# Nanobody variants against undecaprenyl-phosphate Ara4FN transferase

The target was undecaprenyl-phosphate Ara4FN transferase from Bacteroidota.

Target sequence: MMQISVIIPLLNERESLNELHRWIAEVMRKNAFSYEIIFIDDGSTDGSWNEIKRIAAEDNQVKGIRFLKNYGKSQALNIGFKKSKR

Starting nanobody, numbered sequentially: QVQLVESGGGLVQAGGSLRLSCAVSGRTDSVEAMGWFRQAPGKEREFVAGILWNTGYPYVADSAKGRFTISRDNAKNSVYLQMDSLKPEDTALYYCAAKVGNDKFVEFEEDDMNYWGQGTQVTVSS

All structures and mutation effects here were computed with a predictive model, and none was measured.

## 1. Y57I, F108P

The Y57I/F108P variant ranked lower than the starting design. Binder Y57, in CDR2, had packed against target I7 and I40, while F108, in CDR3, lay on target I65 and F67 and made a backbone hydrogen bond with R66. The variant could not be placed reliably. Both rings were removed, and proline cannot donate a backbone hydrogen bond, so either mutation could be responsible.

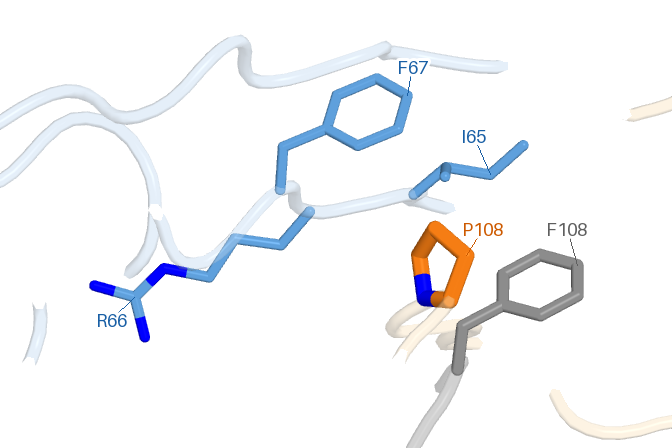
F108P beside target I65, R66 and F67, with the old side chain gray, the new one orange and the target blue. Only one of the repeated predictions is pictured each time, with dashes for its possible hydrogen bonds; some don't hold up in repeat predictions, and the text doesn't count them.

## 2. M34V, E107T, D112G

Together, M34V, E107T and D112G were predicted to be neutral. Binder positions 34 (CDR1) and 112 (CDR3) had no persistent target contact before or after. In CDR3, threonine gave up E107's hydrogen bond to target W49 and salt bridge with R66, and packed on L68 instead. Those polar contacts seemed dispensable, at least in this combination.

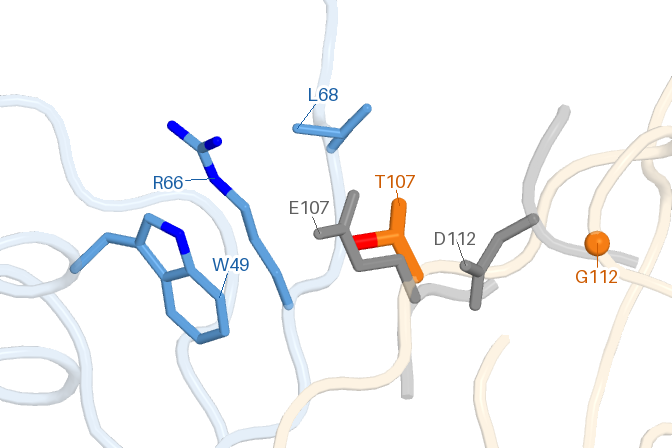
E107T and D112G with target W49, R66 and L68.

## 3. L52F, Y57T, Y59I

Computed binding went down with the CDR2 mutations L52F, Y57T and Y59I. Binder L52 had touched target I65, and Y59 had hydrogen-bonded to target D42 and packed on F67. These contacts and Y57's hydrophobic packing were all put at risk. With no dependable pose, the loss could not be traced to one position.

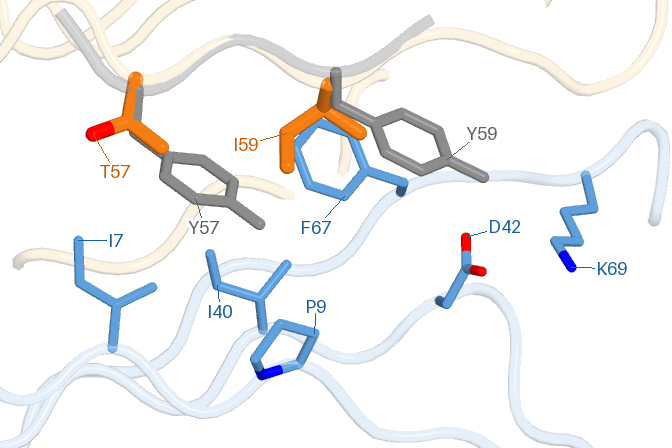
Y57T and Y59I, overlaid on the earlier pose, near target I7, I40, D42 and F67.

## 4. Y59H, F108E

Y59H with F108E came out behind in the prediction, and its position on the target was uncertain. Both original rings had packed on target F67. Histidine might not reach target D42 as tyrosine did, and glutamate would bring charge to a hydrophobic patch.

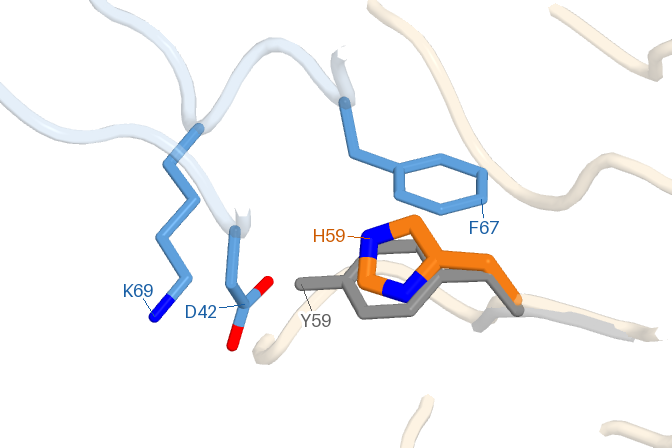
Y59H, overlaid on the earlier pose, with target D42, F67 and K69.

## 5. Y57D, F105L, F108D

The combination of Y57D, F105L and F108D was predicted to be deleterious. Binder F105, in CDR3, had rested against W49, K53 and A56 of a target helix. Leucine kept that position hydrophobic, whereas both aspartates replaced rings on nonpolar surfaces. They were the likelier cause, although no reliable pose emerged to support this.

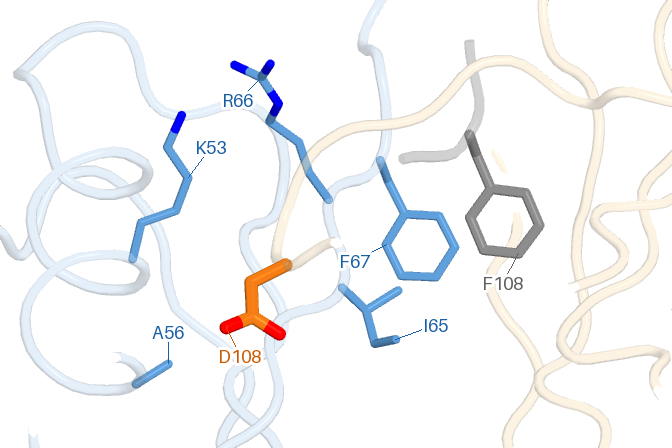
F108D, overlaid on the earlier pose, near target I65, R66 and F67.

## 6. Y57E

Y57E alone was predicted to destabilize the complex. The model no longer settled on a binding mode. Target I7 and I40 offer a carboxylate no polar partner, which suggested that this strand surface needed the packing of the binder's tyrosine.

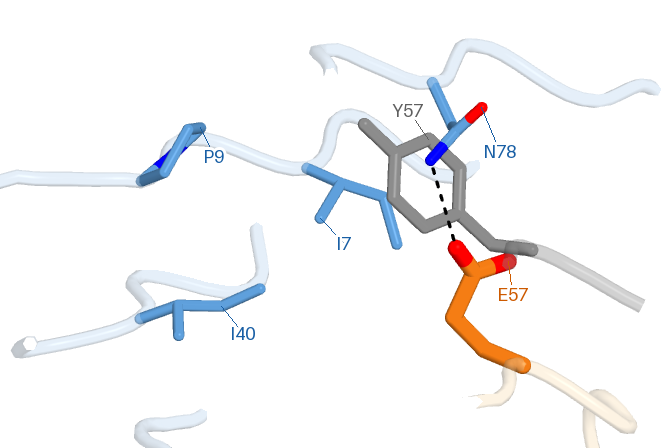
Y57E with target I7, P9 and I40.

## 7. K104Q, F105D

K104Q and F105D left computed binding about level. In CDR3, glutamine kept K104's hydrogen bonds to the backbone of target A56, D59 and G64, and added one to V62, so a positive charge seemed unnecessary. Binder D105 still touched target W49 and K53 but lost A56. Elsewhere, binder F47 and Y59 gained contact with target L68, while the E107 salt bridge and F108's packing on target I65 disappeared.

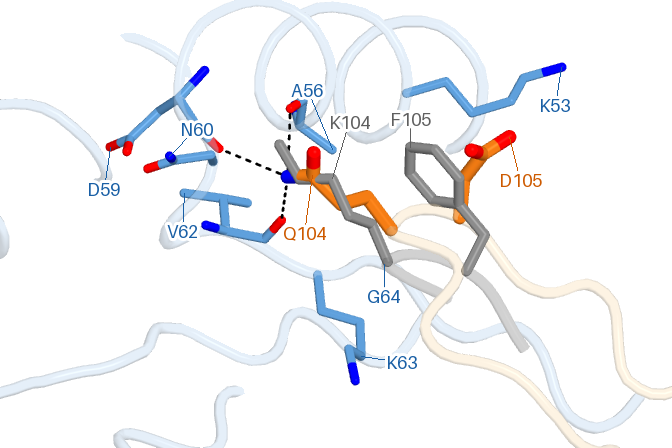
K104Q and F105D with target K53, A56, D59, V62 and G64.

## 8. F105Q

The ranking was essentially unchanged by F105Q. Glutamine packed on target W49 and K53, and lost the A56 contact while gaining a hydrogen bond to the K53 backbone. Binder E32 also formed a salt bridge with target K63. Position 105 apparently did not need an aromatic ring.

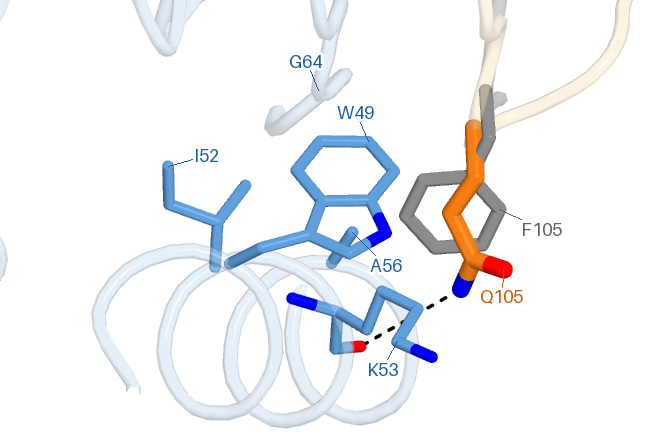
F105Q with target W49, K53 and A56.

## 9. Y57T, K104I

Y57T with K104I ranked far lower and yielded no trustworthy pose. Isoleucine's side chain cannot make the hydrogen bonds that lysine or glutamine offered the target backbone, and threonine would cover less of target I7 and I40. Either loss, or both, might explain the drop.

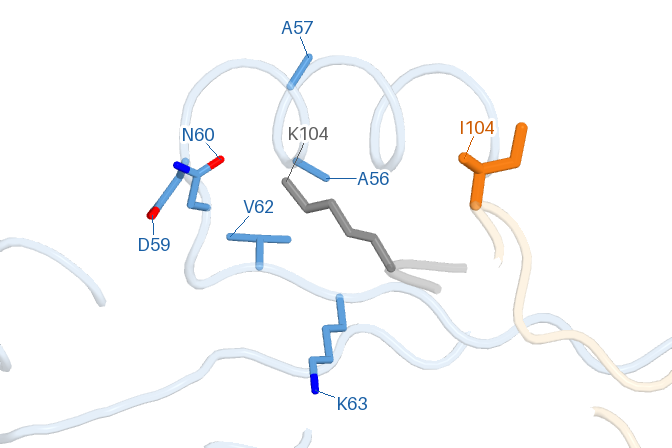
K104I, overlaid on the earlier pose, near target A56, D59 and V62.

## 10. Y57Q, F105Y

The prediction put Y57Q/F105Y behind the starting design, without a well-defined complex. Because binder position 105 had tolerated very different residues, suspicion fell on the polar glutamine facing target I7 and I40. F105Y was not tested alone, however.

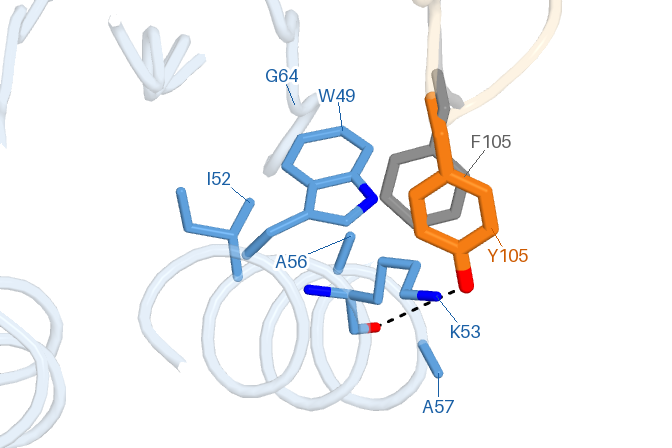
F105Y with target W49, K53 and A56.

## 11. L52R

Computed binding fell with L52R. Binder L52 had packed on target I65, and the variant could not be docked with confidence. A long, charged arginine probably suited this hydrophobic spot poorly.

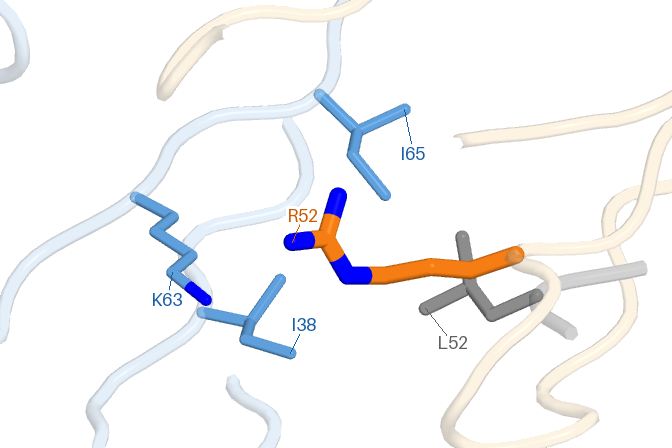
L52R with target I38, K63 and I65.

## 12. E107T

On its own, E107T ranked higher and became the best design so far. Glutamate's contacts with target W49 and R66 gave way to a threonine that only grazed R66, and binder F108 lost its backbone hydrogen bond to R66. The contacts did not explain the gain. Variant 2 had contained the same mutation, so its companions may have masked the benefit.

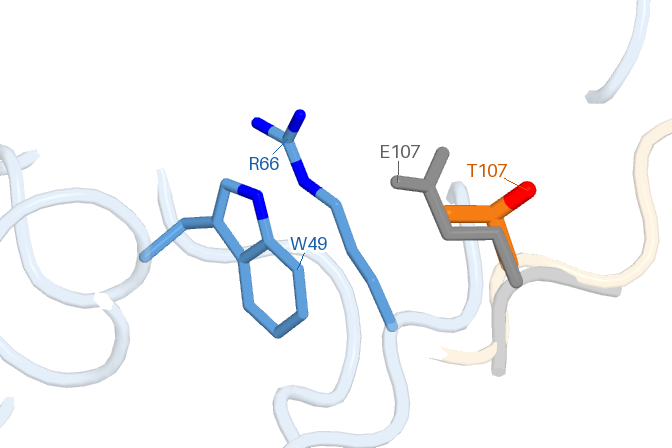
E107T with target W49 and R66.

## 13. K104R, F105I, V106W

Adding K104R, F105I and V106W was predicted to stabilize the complex greatly, and all three were carried forward. Arginine kept lysine's hydrogen bonds, added one to the backbone of target V62, and packed on N60 and K63. Binder I105 covered the same target residues as phenylalanine. W106, like valine, paired with the backbone of target G64 and R66 and packed on I65, now with a larger side chain.

The pose shifted: binder T107 gained a hydrogen bond to target R66 and packing on L68, F108 regained its backbone bond, and N102 lost a hydrogen bond to target K63. A better fit along the target strand was plausible, but no single mutation could be credited.

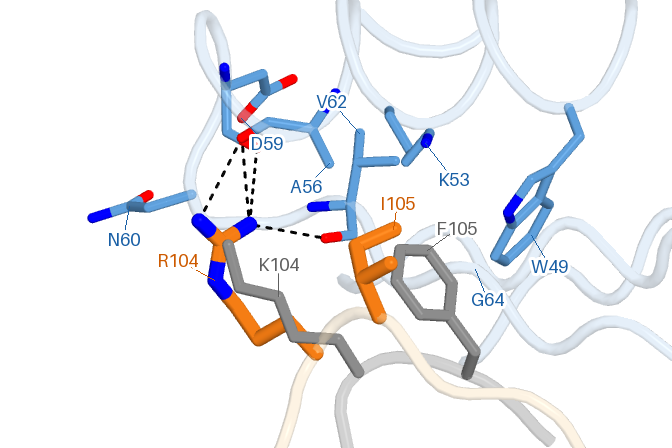
K104R and F105I with target W49, K53, A56, D59, V62 and G64.

## 14. Y59D

Y59D came out far behind the best design so far. Tyrosine had hydrogen-bonded to target D42 and the backbone of Y71 and G72, and packed on F67. Aspartate touched only target L68. As the pose moved, binder F47 left target F67, L52 left I65 and Y57 left I7. The tyrosine appeared to anchor this side of the interface, and aspartate may also have been repelled by D42.

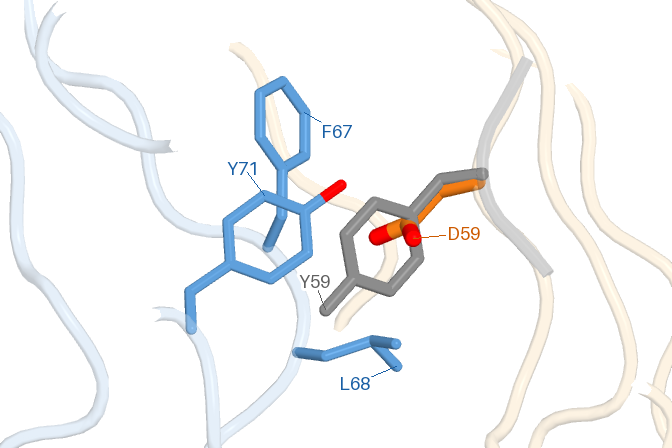
Y59D with target F67, L68 and Y71, the old binder overlaid on the new pose.

## 15. F108T

F108T lowered computed binding. Threonine retained the backbone bond with target R66 and contact with F67, and added a hydrogen bond to the L68 backbone. However, it did not reach target I65, and binder T107 lost its hydrogen bond to R66 in the shifted pose. The new polar contact seemed a poor substitute for the ring's bulk.

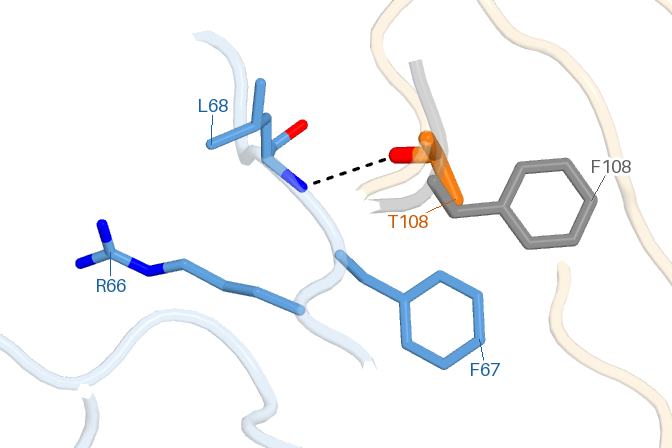
F108T with target R66, F67 and L68, the old binder overlaid on the new pose.

## 16. D111G, D112G

The CDR3 pair D111G and D112G was predicted to be beneficial and was kept. Neither position made lasting contact with the target before or after, so contacts offered no explanation. Reduced negative charge or greater loop freedom may have helped.

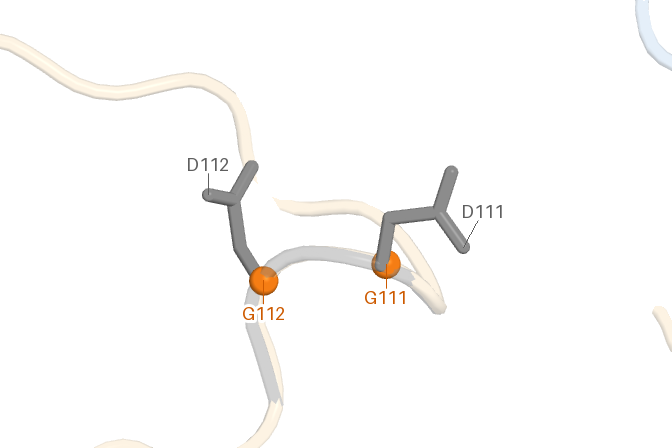
D111G and D112G, the old binder overlaid on the new pose, with no target residue near enough to draw.

## 17. T107Y

T107Y ranked below the best design so far. Tyrosine kept the packing on target R66 and L68 and added packing and a hydrogen bond at W49, but lost threonine's hydrogen bond to R66. As with E107, reaching W49 brought no advantage, perhaps because a compact residue fitted better here.

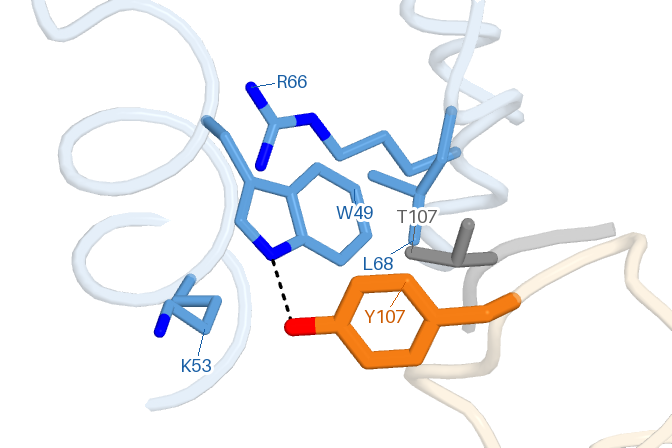
T107Y with target W49, R66 and L68, the old binder overlaid on the new pose.

## Final design and target preferences

Variant 16 was the best overall, carrying K104R, F105I, V106W, E107T, D111G and D112G. It ranked far above the start, with a confidently predicted interface.

Final sequence: QVQLVESGGGLVQAGGSLRLSCAVSGRTDSVEAMGWFRQAPGKEREFVAGILWNTGYPYVADSAKGRFTISRDNAKNSVYLQMDSLKPEDTALYYCAAKVGNDRIWTFEEGGMNYWGQGTQVTVSS

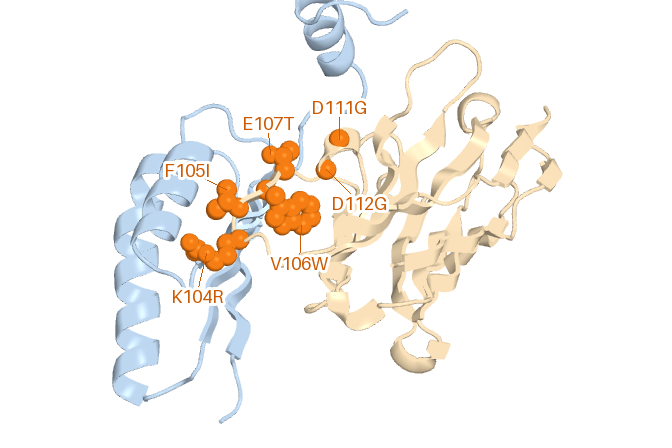
The final complex, with the target pale blue, the binder pale orange and the mutated side chains as orange spheres.

The predictions favored a CDR3 whose backbone pairs with the target strand at G64 and R66, through binder positions 104, 106 and 108. The preferred loop had a long hydrogen-bond donor at 104 for the target backbone at A56, D59 and V62, a hydrophobic residue at 106 on target I65, a small threonine at 107, and phenylalanine at 108 on target F67. Position 105 tolerated varied side chains, and glycines at 111 and 112 helped as a pair.

In CDR2, the predictions favored keeping L52 on target I65, Y57 on target I7, P9 and I40, and Y59 between target D42 and F67. They argued against charge at these three positions, against replacing the ring at 108, and against glutamate or tyrosine at 107. Extra polar contacts did not reliably raise computed binding.